# Substitutions in a minibinder against an archaeal PIN domain nuclease

The target was a PIN domain nuclease from Archaea.

Target sequence: MKRKKFGGKRVYLIDTNIFLEVLLGRKNKEECISLFRMIERGEVKAFTTSFVIHSIEVIMDNFKKVNELKIFLEVVTEFKGLEIYSTDIEDEISAIDMMKEGLDFDDALQSYMATKLGAKIVSFDKHFDKVKGLDRVTPKDIVKNSNGL

Starting minibinder: MFDFSEDSDDNYDALMEMLGAMRYYAETGDYDRFAEAREDLVEIVERAPGFFTRAQLLLFLLEFADYATPDEREKLIEIIARLPRR

Backbone model:
Amino acid sequence: MKRKKFGGKRVYLIDTNIFLEVLLGRKNKEECISLFRMIERGEVKAFTTSFVIHSIEVIMDNFKKVNELKIFLEVVTEFKGLEIYSTDIEDEISAIDMMKEGLDFDDALQSYMATKLGAKIVSFDKHFDKVKGLDRVTPKDIVKNSNGL
Amino acid sequence: MFDFSEDSDDNYDALMEMLGAMRYYAETGDYDRFAEAREDLVEIVERAPGFFTRAQLLLFLLEFADYATPDEREKLIEIIARLPRR
Repeated sequence: MKRKKFGGKRVYLIDTNIFLEVLLGRKNKEECISLFRMIERGEVKAFTTSFVIHSIEVIMDNFKKVNELKIFLEVVTEFKGLEIYSTDIEDEISAIDMMKEGLDFDDALQSYMATKLGAKIVSFDKHFDKVKGLDRVTPKDIVKNSNGL
Repeated sequence: MFDFSEDSDDNYDALMEMLGAMRYYAETGDYDRFAEAREDLVEIVERAPGFFTRAQLLLFLLEFADYATPDEREKLIEIIARLPRR
């Protein structure tokens, strides 16, 4: 009986738009759900940040989907492969240096945190492609690679 | 027809296969079979939610929501909320 985990160096940081694809039923929902299924099983290790969670809270309230938000928040911590990193003020100050690459603060914080955690960022936002030393992938990139394993 | 396993992953995979069939009926205009399949999916979860994890049921709900009635969505949310975390 063998237990396999993906290598300990395959760490991802999940951006806000990935969650919103599934929560708002957007066009990339299917590939995002496939990724979340892998995370749920513990086959993929991923972080997201407290900043992403707060962004989801504001957006879901704005869309009047508070019941869906509540069940999401209650359950999201039960995904085996998902950890929510709580950023602190020092992280946020450090993220300001990333803004010099033409990023707004939201993208700068995500870029800084991905770099700090040694993670690839999972996002549809191509602005991350200009960040030196940071790899951006999509859920489809991750799901395709697991099919080869 | 739905044969529950002790492995919740098998149960989720089977549930999602049935969702795919329901989607096919909607896409091909077989609305009688669509409605029947939609009701069957809700009934499976309602009768035996403990054969799934809360995370699995959330993923099911997020995919199913495009097809669900408001009452079915609320019922599924309530089922998930009542399940123990472990």

All structures and binding effects described here were computed, and none was measured.

## Trial 1: position 59

With p.Leu59Met, the binder's engagement with the target was predicted to be severely impaired. Leu59, in binder helix 3, had rested against the target's Phe36, Arg37, Glu40 and Phe79. Methionine reached Ile33 but let go of Arg37, which also lost its salt bridge to binder Asp9. Branched leucine probably filled this site better than a flexible, linear chain. The starting design remained the current lead.

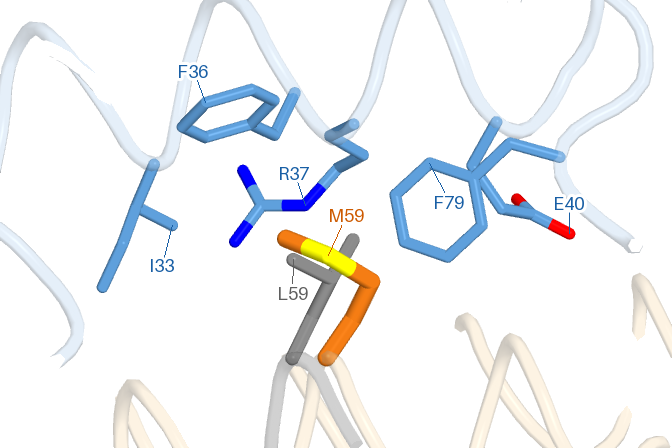
The p.Leu59Met site with target Ile33, Phe36, Arg37, Glu40 and Phe79; in the close-ups, old side chains are gray, new ones orange and target residues blue. Each close-up shows one of several predicted models, with close polar atoms joined by dashes; some don't hold up in repeat predictions, and the text doesn't count them.

## Trial 2: position 63

After p.Glu63Ala, the predicted affinity was higher. The helix 3 glutamate had leaned on the target's hydrophobic Ile33 without a charged partner. With alanine, a backbone hydrogen bond formed to target Lys29, and binder Arg85 gained a salt bridge to target Glu78. A small, neutral residue may have let the helix settle more comfortably. This variant became the current lead.

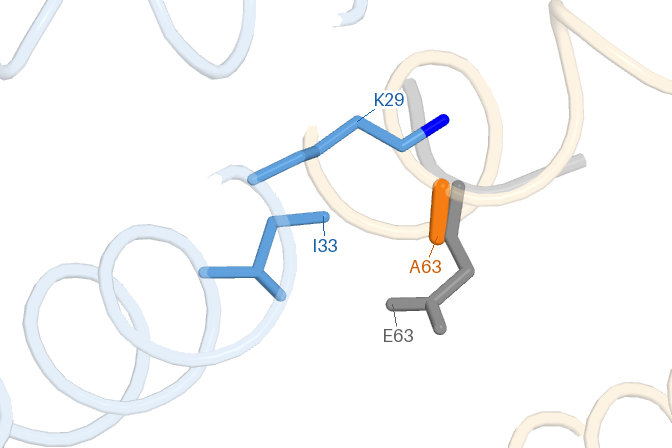
The p.Glu63Ala substitution beside target Lys29 and Ile33.

## Trial 3: positions 9, 54 and 59

Binding strength for p.Asp9Phe/p.Arg54Val/p.Leu59Lys was computed to be far below that of the current lead. The variant could not be placed reliably on the target, so its contacts were unknown. It removed the charges that had paired Asp9 with target Arg37 and Arg54 with target Glu78, and put a charge where Leu59 had met the target's phenylalanines. Any of these could have been costly, and none was kept.

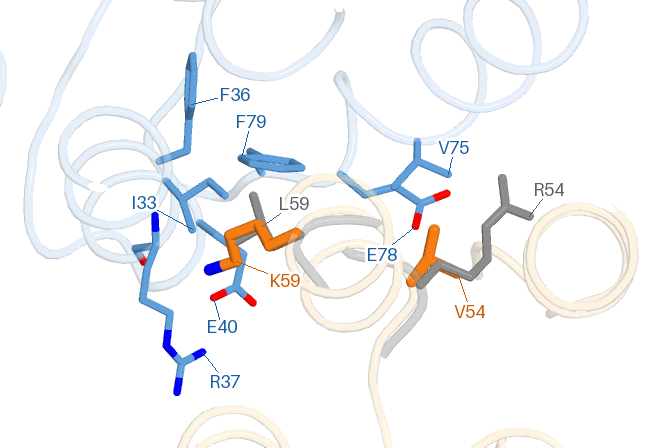
The p.Leu59Lys and p.Arg54Val substitutions laid onto the earlier design's pose, with target Ile33, Phe36, Arg37, Glu40, Val75, Glu78 and Phe79.

## Trial 4: positions 55, 64 and 77

In terms of predicted binding, p.Ala55Pro/p.Phe64Thr/p.Ile77Tyr was a large step backward. In helix 3, Pro55 retained alanine's contacts with target Glu40 and Phe79 and added Val75 and Glu78. In helix 4, Tyr77 met target Glu68 and Ile71, just as isoleucine had. Position 64 had no stable target contact in either form, although losing phenylalanine might have disturbed the binder's own fold. The contacts identified no culprit, and the set was dropped.

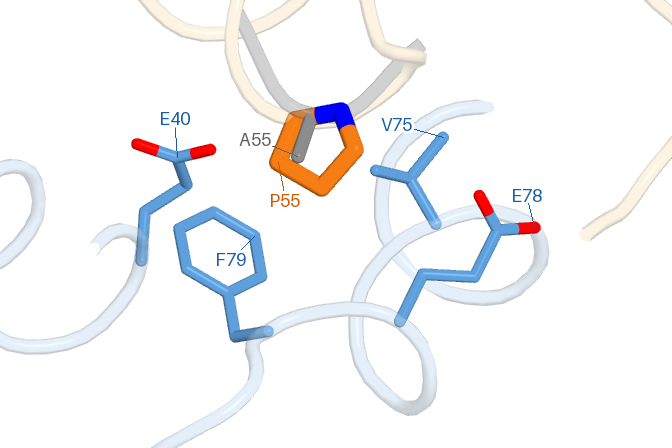
The p.Ala55Pro substitution among target Glu40, Val75, Glu78 and Phe79.

## Trial 5: position 81

When the binder took on p.Ala81Arg, its modelled engagement was essentially preserved. Ala81, in helix 4, had only grazed target Ile71 and Glu74. Arginine formed a salt bridge with Glu74, while binder Ile77 slipped off target Glu68. An ion pair at the rim may earn little, since water competes for both charges. The current lead was unchanged.

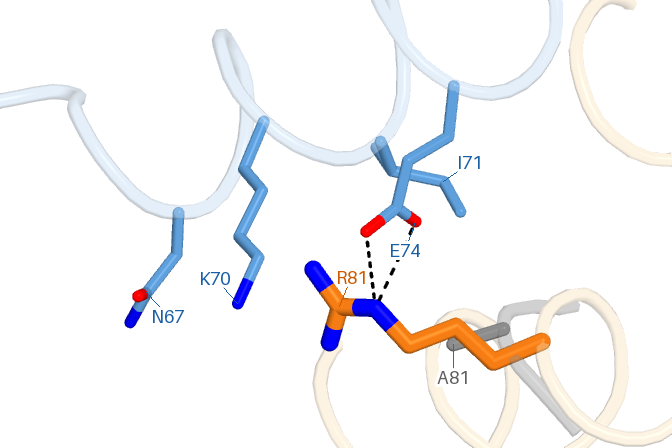
The p.Ala81Arg substitution near target Asn67, Lys70, Ile71 and Glu74.

## Trial 6: position 55

After p.Ala55Lys, the expected affinity was much lower. Lysine extended alanine's footprint to target Val75 and Glu78 and formed a salt bridge with target Glu40. However, binder Arg54 no longer lay against Glu78, and Leu59 left Glu40. I suspect that a long, charged chain was awkward to accommodate beside the target's Val75 and Phe79, even with a partner available. Alanine stayed.

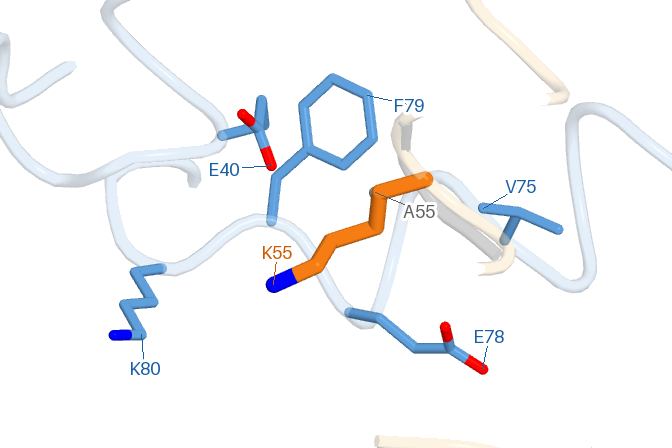
The p.Ala55Lys substitution with target Glu40, Val75, Glu78, Phe79 and Lys80.

## Trial 7: positions 54, 55 and 62

Predicted binding for p.Arg54Ala/p.Ala55Leu/p.Leu62Met fell far short of the current lead. Ala54 gave up arginine's salt bridge to target Glu78 and its hydrogen bond to the target Glu74 backbone. Leu55 reached target Val75, while binder Leu58 lost Val75 and Phe79 and gained Ile71. Met62 kept leucine's contacts, including target Val22 and Leu23. Both the missing arginine and crowding at 55 were plausible causes, but they could not be separated. The variant was discarded.

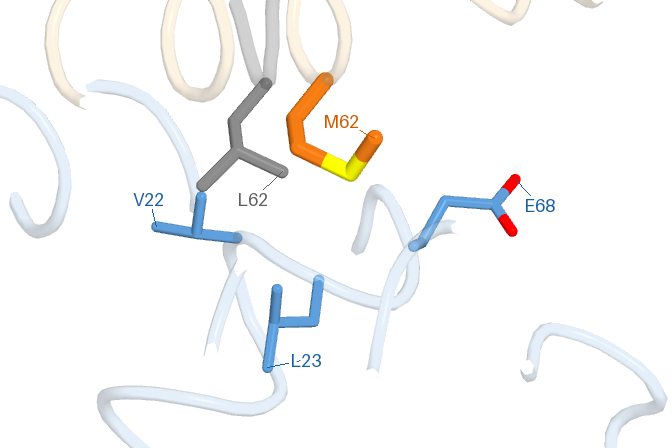
The p.Leu62Met substitution with target Val22, Leu23 and Glu68.

## Trial 8: position 58

For modelled binding, p.Leu58Asn was a major setback. Leu58, in helix 3, had nestled against the target's Phe72, Val75 and Phe79. Asparagine made only glancing contact with the surface, and binder Arg54 also came away from Val75. A shorter, polar side chain presumably left this hydrophobic patch poorly covered, so leucine was retained.

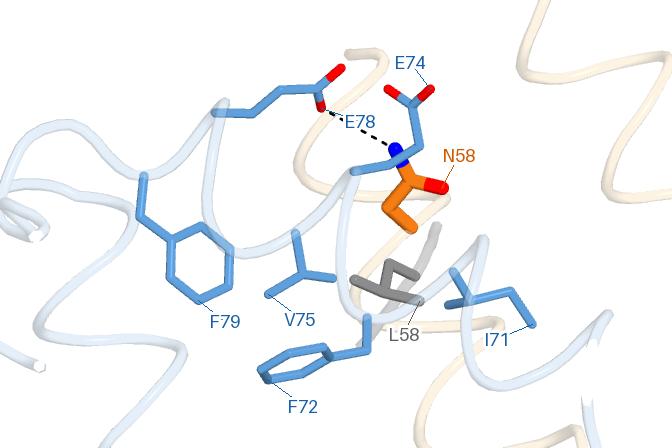
The p.Leu58Asn substitution facing target Ile71, Phe72, Glu74, Val75, Glu78 and Phe79.

## Trial 9: positions 19, 55 and 81

Once the binder carried p.Leu19Tyr/p.Ala55Pro/p.Ala81Arg, its engagement was predicted to be enhanced. Leu19, in helix 1, had made no lasting target contact, whereas tyrosine lay against target Glu30 and hydrogen-bonded to it. Binder Arg23 joined it there. Pro55 again added target Val75 and Glu78, Arg81 paired with target Glu74, and binder Leu58 gained target Ile71.

Arg81 alone had been neutral, and Pro55 had appeared in an unfavorable combination. That made Tyr19 an attractive explanation, but it was never tested alone. All three substitutions entered the current lead.

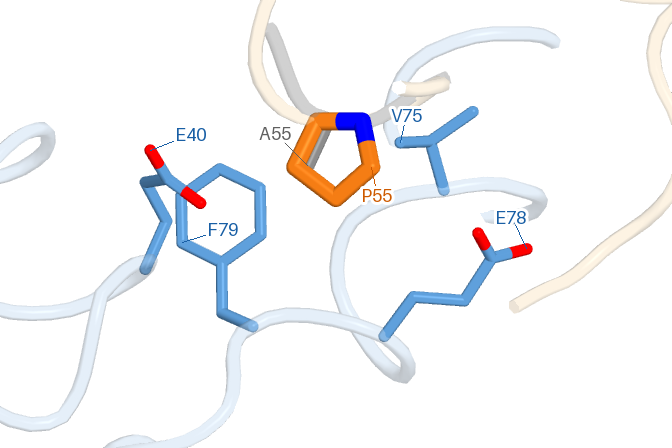
The p.Ala55Pro substitution against target Glu40, Val75, Glu78 and Phe79.

## Trial 10: position 66

After p.Asp66Pro, the computed affinity was about the same. Asp66, in helix 3, had formed a salt bridge with target Lys29, and proline replaced it with simple packing against that residue. The charge pair therefore seemed dispensable, but with nothing gained, aspartate stayed.

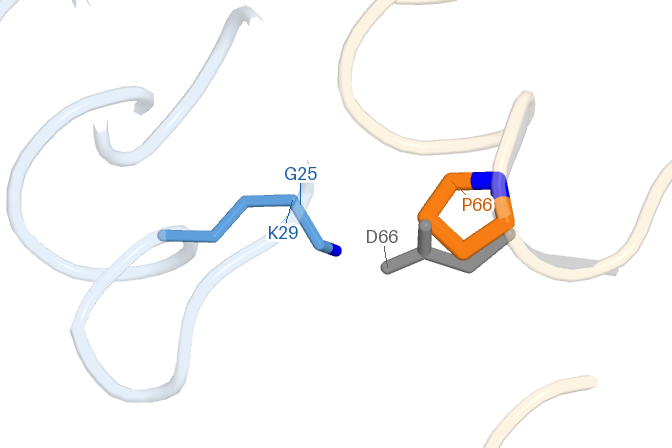
The p.Asp66Pro substitution beside target Gly25 and Lys29.

## Trial 11: positions 62, 66 and 73

Binding of the p.Leu62Phe/p.Asp66Pro/p.Arg73Lys variant was predicted to be far weaker than that of the current lead. Phe62 kept leucine's contacts with target Val22 and Leu23 and spread to the target's Phe19, Phe36, Ile71 and Val75. Pro66 lay by target Gly25 instead of Lys29. Lys73, in helix 4, formed a salt bridge with target Glu68, which arginine had only brushed, while binder Tyr19 lost its packing against target Glu30.

Since Pro66 alone had been tolerated, suspicion fell on the others or on the combination. The ring at 62 may have been too bulky despite its wider reach. Nothing was carried forward.

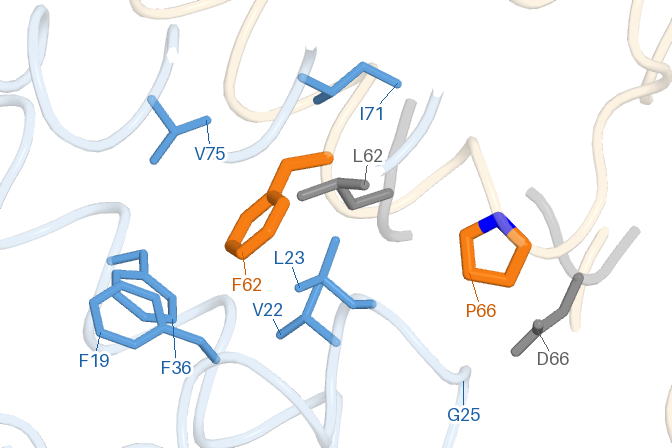
The p.Leu62Phe and p.Asp66Pro substitutions with target Phe19, Val22, Leu23, Gly25, Phe36, Ile71 and Val75.

## Trial 12: positions 59, 63 and 80

In predicted binding, p.Leu59Phe/p.Ala63Leu/p.Ile80Val represented a steep decline. The binder shifted on the target. Phe59 gained target Ile33 and Val75 but lost Arg37, as did binder Asp9 and Tyr12. Leu63 still touched Ile33 but lacked the backbone hydrogen bond to target Lys29, and Val80, in helix 4, no longer held target Ile71. Extra bulk on helix 3 may have displaced the binder, though no substitution was isolated. The current lead stood.

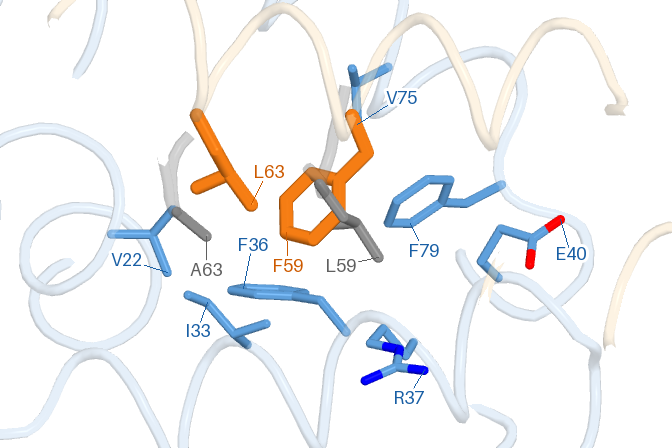
The p.Leu59Phe and p.Ala63Leu substitutions with target Val22, Ile33, Phe36, Arg37, Glu40, Val75 and Phe79.

## Trial 13: position 86

With p.Arg86Asn, engagement was expected to be largely preserved. This residue ended the binder's C-terminal loop and only skimmed target Glu78 in either form, so its charge probably mattered little. The substitution was not adopted.

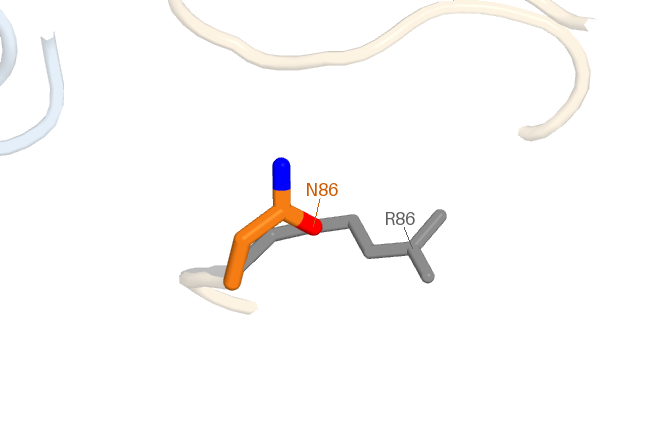
The p.Arg86Asn substitution, with no target residue close enough to be drawn.

## Trial 14: positions 18, 37 and 86

After p.Met18Ser/p.Ala37Leu/p.Arg86Asn, the modelled affinity was roughly unchanged. Binder positions 18, in helix 1, and 37, in helix 2, had no persistent target contact before or after, and Asn86 again stayed at the fringe of target Glu78. The interface was apparently undisturbed, and the current lead was kept.

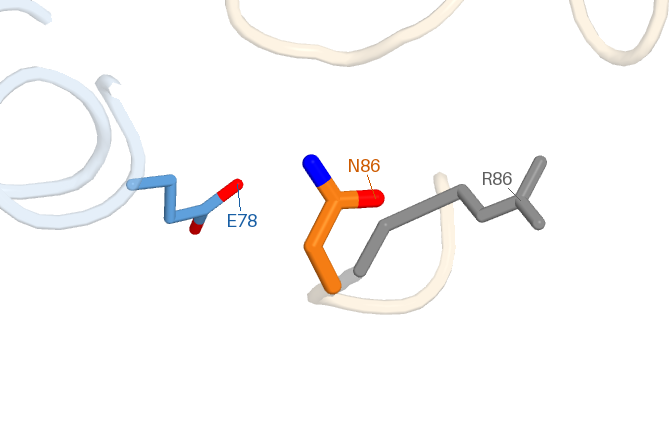
The p.Arg86Asn substitution near target Glu78.

## Trial 15: position 63

Computed binding strength for p.Ala63Glu was lower than for the current lead. The restored glutamate still met target Ile33, but the backbone hydrogen bond to target Lys29 passed from binder residue 63 to Leu62. Binder Tyr19 and Arg23 both lost contact with target Glu30, perhaps because the new negative charge was unwelcome near that acid. Alanine, now favored over glutamate in two backgrounds, was retained.

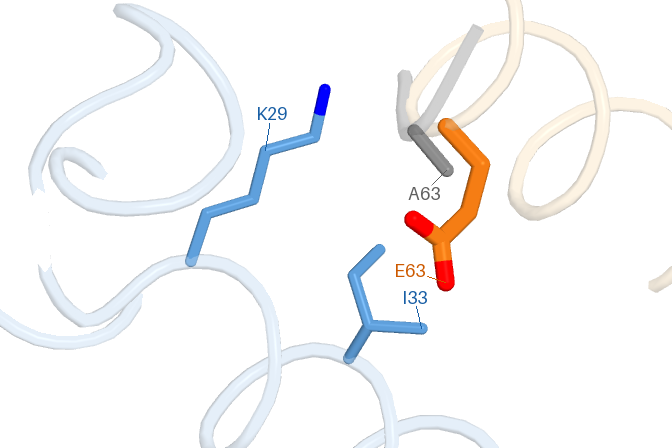
The p.Ala63Glu substitution beside target Lys29 and Ile33.

## Trial 16: position 21

As for predicted binding, p.Ala21Val was neither a clear gain nor a clear loss. Neither side chain at this helix 1 position engaged the target consistently, and the binder seemed to absorb the added bulk. The current lead did not change.

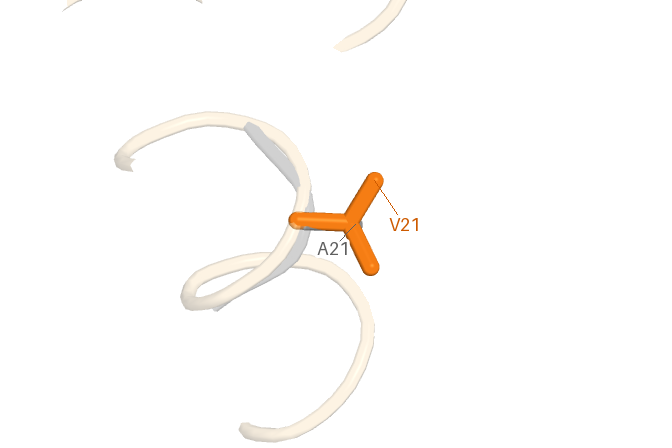
The p.Ala21Val substitution, with no target residue near enough to be shown.

## Trial 17: positions 9, 66 and 85

When the binder took on p.Asp9Gln/p.Asp66Glu/p.Arg85His, its engagement was predicted to be impaired. Gln9, in helix 1, traded salt bridges with target Arg37 and Arg41 for hydrogen bonds, while removing a like charge near target Glu40. His85, in the terminal loop, similarly exchanged a salt bridge with target Glu78 for a hydrogen bond. Glu66 kept the pairing with target Lys29. Weaker electrostatic attraction at 9, 85 or both was the likeliest explanation, and the variant was set aside.

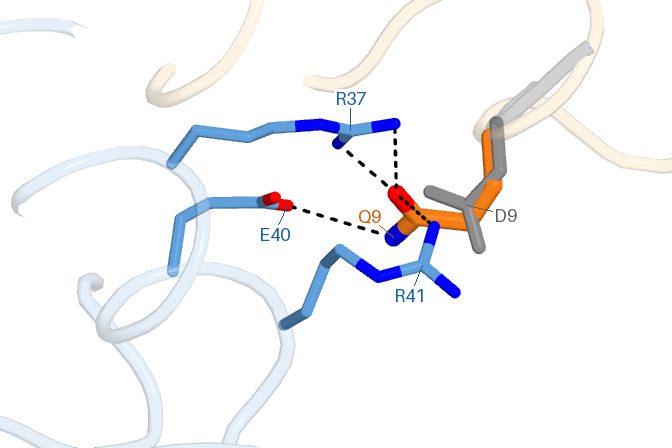
The p.Asp9Gln substitution with target Arg37, Glu40 and Arg41.

## The resulting design and the target's preferences

The best design overall came from trial 9 and carried p.Leu19Tyr/p.Ala55Pro/p.Glu63Ala/p.Ala81Arg. It was predicted to bind better than the starting design, with a confidently modelled interface.

Final minibinder: MFDFSEDSDDNYDALMEMYGAMRYYAETGDYDRFAEAREDLVEIVERAPGFFTRPQLLLFLLAFADYATPDEREKLIEIIRRLPRR

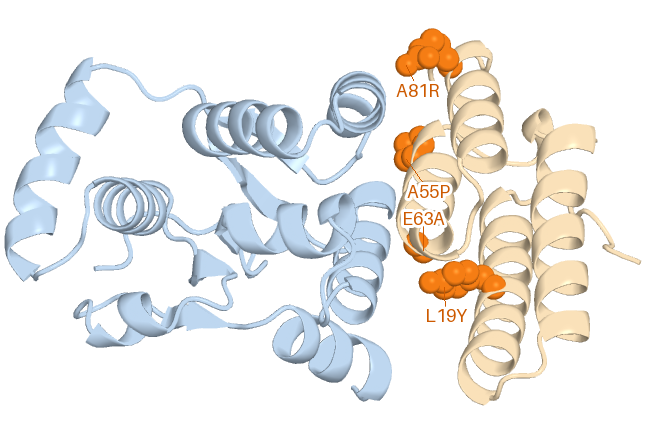
The whole final complex, with the target pale blue, the binder pale orange and side chains that differ from the start as orange spheres.

The predictions favored a hydrophobic center on binder helix 3: Leu58 against target Ile71, Phe72, Val75 and Phe79, Leu59 against target Phe36, Arg37 and Phe79, and Leu62 against target Val22 and Leu23. Every variant that replaced one of these leucines fared much worse, although 62 was changed only in combinations. Compact residues suited the flanks, with alanine or proline at 55 and alanine at 63.

Around that center, the favored design matched the target's charges. Binder Asp9 and Asp13 faced the target's basic patch of Arg37 and Arg41, Arg54 and Arg85 paired with target Glu78, and Tyr19 and Arg23 met target Glu30. The salt bridges from binder positions 66 and 81 appeared individually optional, and the changes tried at 18, 21, 37 and 86 mattered little.

The predictions argued against a polar residue at 58, methionine at 59, lysine at 55 and glutamate at 63. Less directly, they discouraged aromatic bulk at 59 or 62 and removing the charges at 9, 54 or 85.